A glycine, the one residue with no side chain, sat in a loop of the acyl-CoA thioester hydrolase YbgC with its backbone open to a nanobody. That loop and the neighbouring strands formed the binding site.

Target sequence: MLFRWPVRVYYEDTDAGGVVYHARYLAFFERARTEMLRNKGINQQSLLAENLGFVVKNMTIDFIKGARLDDLLEVETEIVEIKRASLKFQQRLVDSQGNLLCGATALIACVDISKMKPKALPESIVAEFKQ

Starting nanobody sequence: EVQLVESGGGLVQPGGSLRLSCAASGFPIGHSASIGWVRRAPGKGEELVARLYPYTSSTSYADSVKGRFTISADISKNTAYLQMNSLRVEDTAVYYCAKLTGYDSLSRNGNDYWGQGTLVTVSS

Structure prediction before any mutation:
């Protein structure tokens, strides 16, 4: 299921000249993944209380076209693979003109926060995204 | 300038097949957010029937055409396609290729780019 989340570019996101600093794209993508989980009723603070967390294990990112101050963009997010203790996301950042600005694949591991070891995804989470 | 030119429409009997083509110029399809096929039947509004996200090769389809229509693209030719199989009378419409600005962006910000359309008529 494709999930969409808006992003406005602010001064804090940019370098001199009003162009988005490349590390900020990672933050745009992370916020979108968080909101996708929230949209499905997955409360990450409740998961943390059970010592369950999500960490980025691996990420690839392609920078296509720079975003600029005051752009209104949209992150498109989908889960393309579900394993026992991980989720693989594909994400795209797009502008209002229909251009792809940045694309990413993120492998997110479900871990026991106290031990930083793999922990199985709760069945409720798996059920929400396999439908 | 962004241009999309559709071809391949025509008259076909129910159950038949057609392949529509969309030659894009002024932008690379591979660096677009998505390319779609929108149809407008007589007396009806616009329906997004198929969408392709070139970066991930993901596709989506309207329920009315799932299993019968397939969108694809050839990046080297900068051309998108709509393969329409098992055509029905209700598929009769003008089909437009579009460079889309959102998942339901037919009028979202006025920046969608459309071709001139190609007529598909499904009739006995």

All the structures and effects described here were predicted by computation, and none was checked by experiment.

The glycine was the target's G98, and the binder's A33 in CDR1 made a backbone hydrogen bond with it. CDR2 lay against the strands around the target's D62 and R92, while CDR3 met the target loop from S96 to N99. Each variant was built on and compared with the best design so far, called the baseline, which was at first the starting nanobody.

The first variant carried G102→Y in CDR3, where the glycine only grazed the target's R4. It was predicted to bind much more weakly and was set aside. No reliable bound structure emerged, so the tyrosine's contacts were unknown. In this sequence, the loop may have been unable to settle around so large a ring.

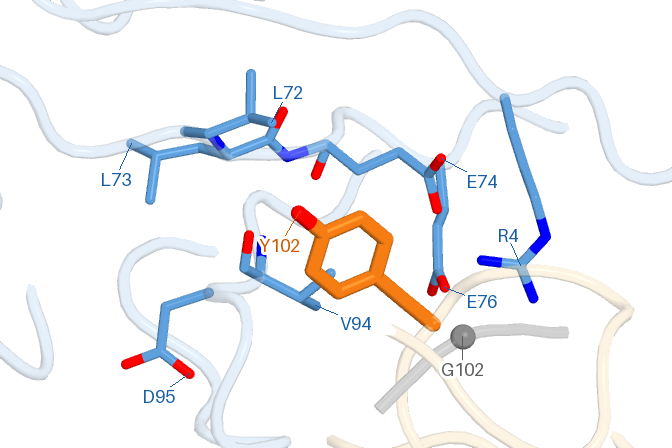
G102→Y overlaid on the baseline pose near target R4, E74 and V94, with the old side chain gray, the new one orange and target residues blue. Dashes in these pictures mark polar contacts in a single prediction; some don't hold up in repeat predictions, and the text doesn't count them.

A33→Q was paired with N111→T. Besides its backbone bond, the alanine rested against the target's V94 and G98, while N111 in CDR3 brushed target S96 and Q97. The pair was expected to give a far weaker binder, and it could not be placed on the target with confidence. Glutamine may have crowded the close approach to G98, although the two effects could not be separated.

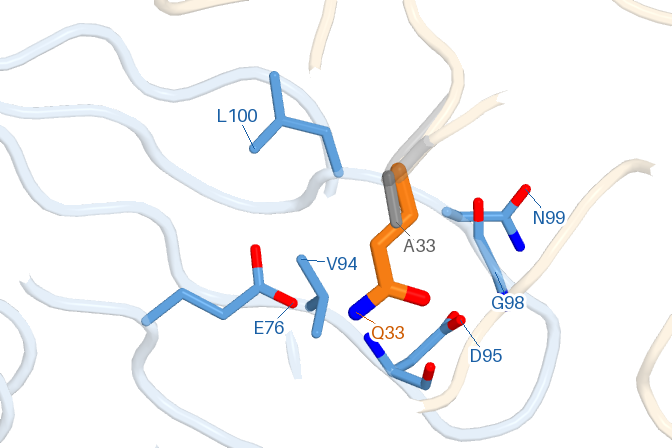
A33→Q overlaid on the baseline pose, with target V94, G98 and L100.

Another variant combined S32→W with N111→H. The CDR1 serine lightly touched the target's G98 and L100, as the asparagine did target S96 and Q97. Predicted binding fell sharply, and the bound arrangement was uncertain. Tryptophan could have been too bulky between the binder's H31 and A33, both bonded to the target backbone, but the histidine may also have contributed.

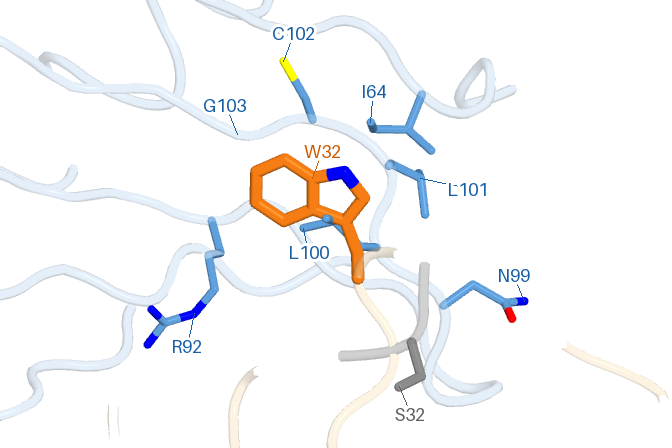
S32→W superimposed on the baseline pose beside target I64, R92 and L100.

S32→G and S58→A trimmed two serines, the first skimming the target's G98 and L100 and the second, in CDR2, its E78 and Q90. This variant was also predicted to bind far more weakly, with no dependable complex. Such faint contacts did not explain the loss. Added flexibility in CDR1 or a missing hydroxyl in CDR2 were both possible causes.

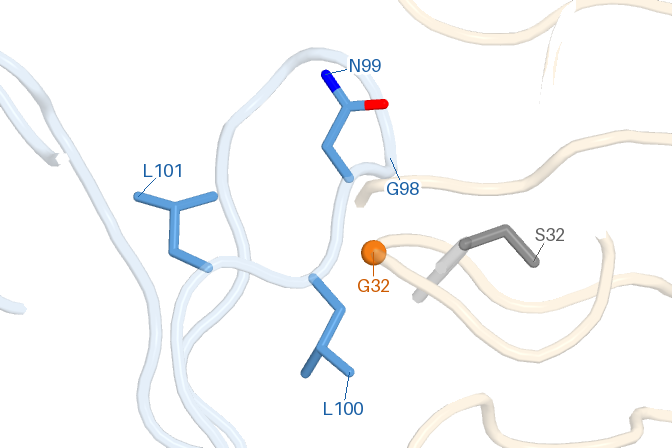
S32→G overlaid on the baseline pose next to target G98, N99 and L100.

The single replacement Y53→Q changed a CDR2 tyrosine that lay against the target's L2 and R92. A much weaker binder was expected, and its position on the target was unresolved. An aromatic ring offers a broad, rigid face to leucine and to the long side chain of arginine, which a flexible glutamine probably could not match.

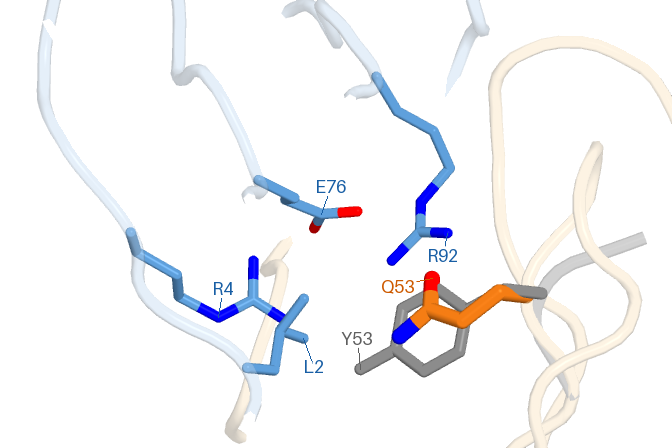
Y53→Q laid over the baseline pose among target L2, R4, E76 and R92.

S58→D came together with K99→N. The serine sat at the fringe of the target's E78 and Q90. The CDR3 lysine leaned on target G98 and made hydrogen bonds to target N99 and the Q97 backbone. The variant was predicted to bind much more weakly and gave no trustworthy structure. Asparagine was plausibly too short to reach the lysine's partners, and aspartate may have been repelled by E78.

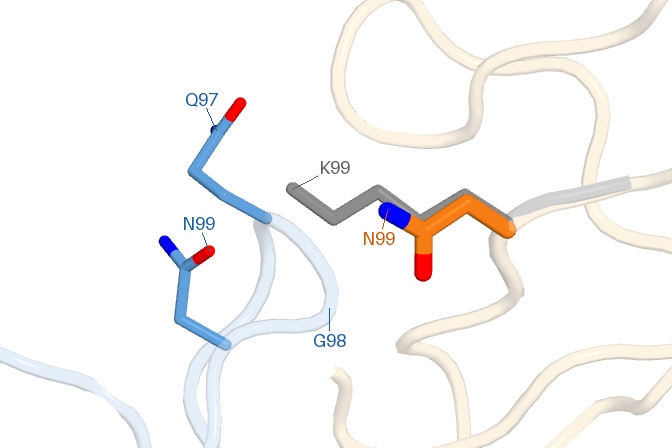
The binder's K99→N overlaid on the baseline pose, with target Q97, G98 and N99.

Y55→R altered a CDR2 tyrosine nestled against the target's D62, R92, L100 and G103, with hydrogen bonds to D62 and the G103 backbone. Modelled binding was far weaker, and no new contacts could be assigned with confidence. Arginine might seem a natural partner for D62, but it probably lost the ring's snug fit and brought a positive charge close to R92.

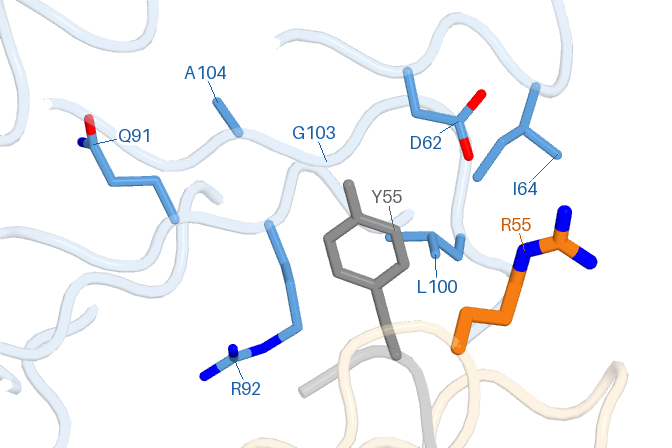
Y55→R with target D62, R92, L100 and G103.

S58→G removed the side chain that made only glancing contact with the target's E78 and Q90. The result was expected to be a much weaker binder, with no well-defined placement. Because this replacement came alone, it suggested that the serine mattered more than its contacts implied, perhaps through its hydroxyl or by steadying CDR2.

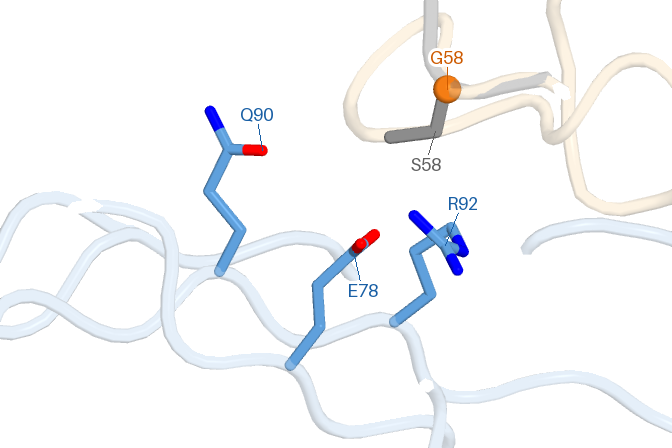
S58→G superimposed on the baseline pose near target E78, Q90 and R92.

H31→Y exchanged one ring for another in CDR1. The histidine rested on the target's I64, and its backbone was hydrogen-bonded to that of target L100. This variant was predicted to bind more tightly and became the baseline. Tyrosine kept both interactions. Elsewhere, the binder's D104 gained a salt bridge with target R4, while its Y55 lost the bond to the target's G103 backbone. The benefit may have come from a larger ring over I64 or from this small rearrangement of the interface.

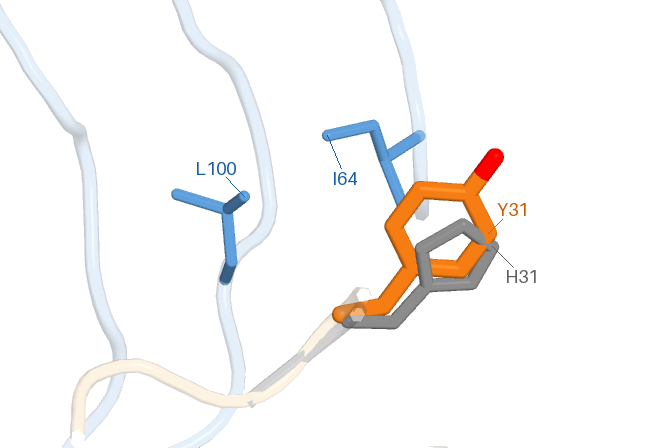
H31→Y beside target I64 and L100.

With Y31 carried forward, A33→L enlarged the residue that fitted against the target's V94 and G98 and bonded to the G98 backbone. Binding was predicted to be far weaker, and the complex could not be modelled reliably. Leucine is chemically suited to a valine neighbour, so size was the likelier problem. Like the earlier glutamine, it may have held the two backbones apart.

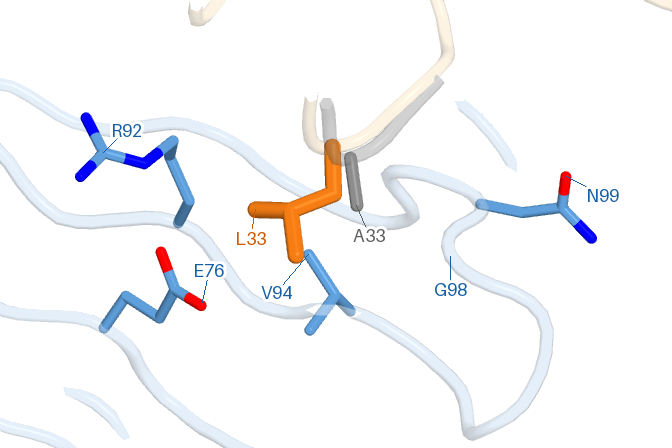
A33→L with target R92, V94 and G98.

Y31→F took the hydroxyl from the binder residue that lay on target I64 and shared a backbone bond with target L100. The variant was expected to be a much weaker binder and had no convincing bound structure. The tyrosine's contacts did not explain this, since none was a hydrogen bond from its hydroxyl. Histidine and tyrosine both carry a polar group, which this position may have preferred.

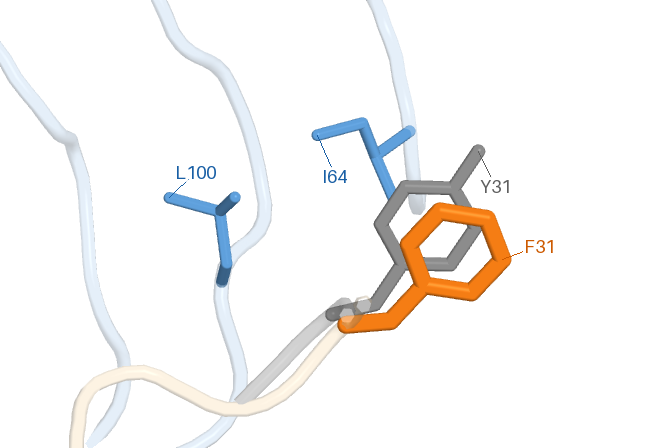
Y31→F beside target I64 and L100.

S58→V was combined with N111→D. The serine still only grazed the target's E78 and Q90, but in this baseline the asparagine pressed on target S96 and hydrogen-bonded to Q97. Together they were predicted to weaken binding greatly, leaving the new contacts undetermined. Valine put a branched, nonpolar group in place of a small polar one, and aspartate lacked the amide's hydrogen-bond donor. Either could have been responsible.

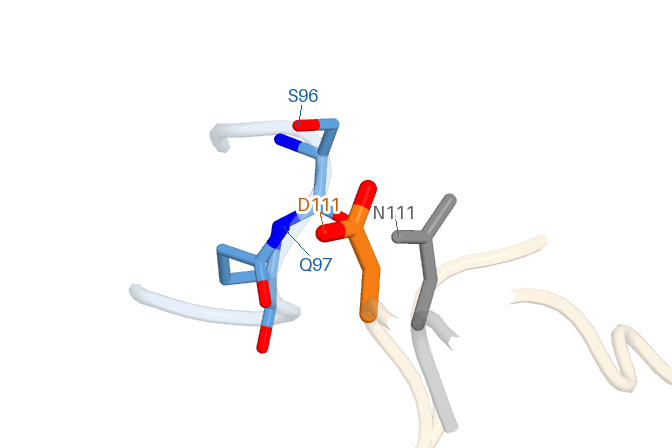
N111→D overlaid on the baseline pose, with target S96 and Q97.

G30→L in CDR1 was tried with G102→Y in CDR3. G30 had no lasting contact with the target, and G102 made a backbone hydrogen bond to target R4. This variant was predicted to bind much more tightly, and both replacements entered the baseline.

The new tyrosine spread across the target's L73, E74, V94, D95 and S96 and hydrogen-bonded to the L72 backbone, whereas the leucine just brushed target L100. The binder's K99 gained a bond to the target's G98 backbone, and its T56 took over from Y55 in lying against target R92. The tyrosine's broad footprint offered a tempting explanation, yet the same replacement had fared badly in the starting sequence. Its value apparently depended on L30, Y31 or both, perhaps through the way CDR1 seated the binder, so neither new residue could take sole credit.

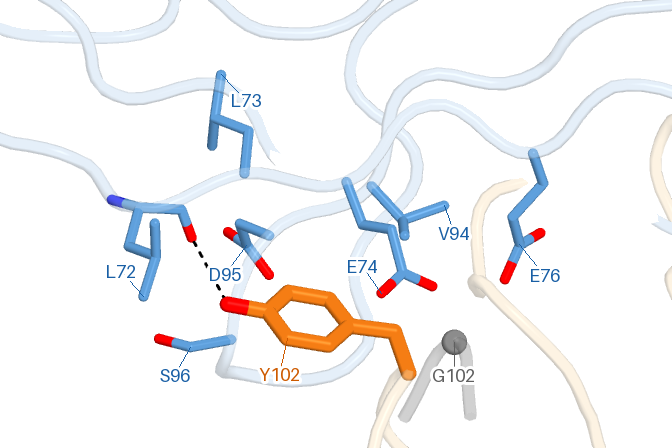
G102→Y among target L72, L73, E74, V94, D95 and S96.

T56→R and T101→Y enlarged two threonines. T56 in CDR2 lay against the target's Q90 and R92 and hydrogen-bonded to R92, while T101 in CDR3 covered target S96, Q97 and G98. The variant was expected to be a far weaker binder. The arginine kept contact with Q90 and formed a salt bridge with target D62 and a hydrogen bond with target T105, but it left R92. The tyrosine met target D95, S96 and G98. Meanwhile, hydrogen bonds disappeared between the binder's S58 and target E78, and from its K99 and Y102 to the target backbone at G98 and L72. The larger side chains seemed to have won their contacts by unsettling others.

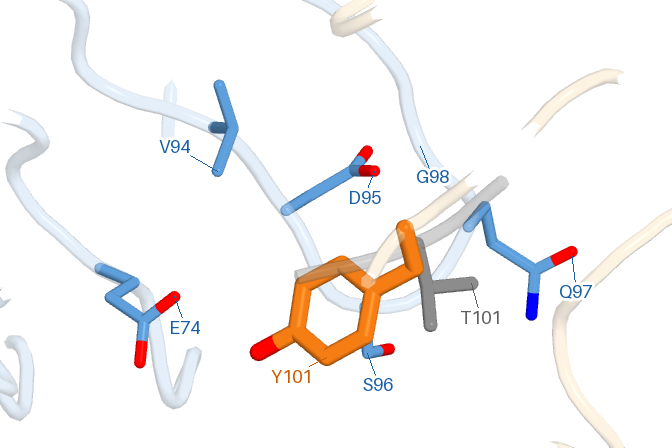
T101→Y with target D95, S96, Q97 and G98.

Y31→H returned the starting residue to the position that rested on target I64 and bonded to the backbone of target L100. Predicted binding was essentially unchanged, and the baseline kept its tyrosine. Histidine made the same contacts. Tyrosine's earlier advantage thus appeared to depend on context, mattering less once L30 and Y102 were present.

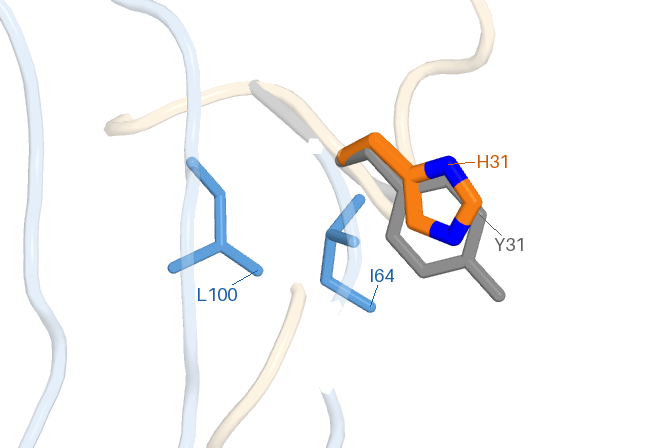
Y31→H beside target I64 and L100.

Y55→F was paired with K99→R. The tyrosine hydrogen-bonded to the target's D62 and lay against D62, I64, L100 and G103. The lysine bonded to target N99 and the backbones of Q97 and G98. This variant was predicted to bind much more weakly and was not kept. Phenylalanine preserved the ring contacts but lost the bond to D62, and arginine retained only the bond to Q97. The missing hydrogen bonds were the likely cause, though the share of each replacement was unknown.

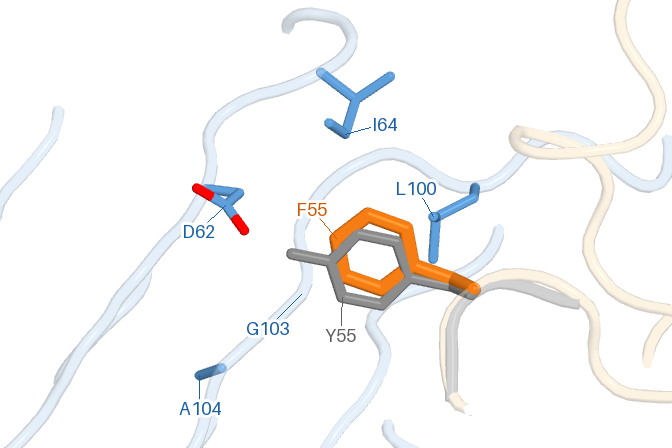
Y55→F with target D62, I64, L100 and G103.

The best design overall carried G30→L, H31→Y and G102→Y. It was predicted to bind far more tightly than the starting nanobody, and its interface was modelled with confidence.

Final nanobody sequence: EVQLVESGGGLVQPGGSLRLSCAASGFPILYSASIGWVRRAPGKGEELVARLYPYTSSTSYADSVKGRFTISADISKNTAYLQMNSLRVEDTAVYYCAKLTYYDSLSRNGNDYWGQGTLVTVSS

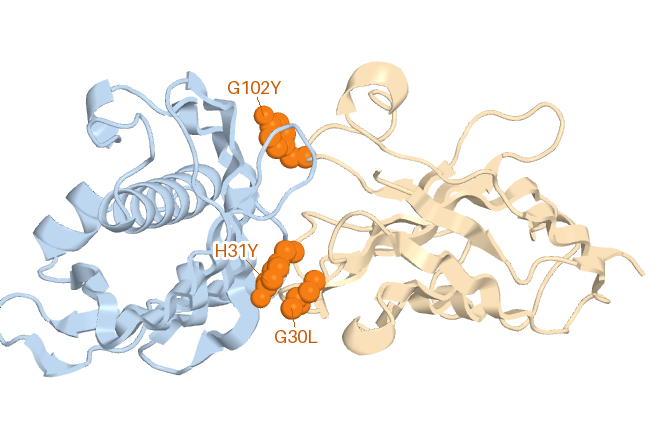
The whole final complex, with the target pale blue, the binder pale orange and the side chains that differ from the start as orange spheres.

Taken together, the predictions favored a binder that followed the target's G98 loop closely. In CDR1, that meant a small alanine at 33 and a ring with a polar group, tyrosine or histidine, at 31 over target I64. In CDR2, they favored tyrosine at 53 against target L2 and R92, tyrosine at 55 bonding to target D62, and small hydroxyl residues at 56 and 58 for target R92 and E78. In CDR3, the preferred design held the target loop with K99, T101 and N111 and reached target L72 to E74 with Y102, which was favored only in the company of L30.

The replacements to avoid, by the same predictions, were bulk at binder position 33, phenylalanine at 31, loss of the ring at 53 or 55, and glycine at 58. Changes at 32, 56, 99, 101 and 111 also fared poorly, although they were tried only in pairs. On this surface, neither a new salt bridge nor a chemically similar side chain was enough to preserve predicted binding in the variants that gave up several established hydrogen bonds.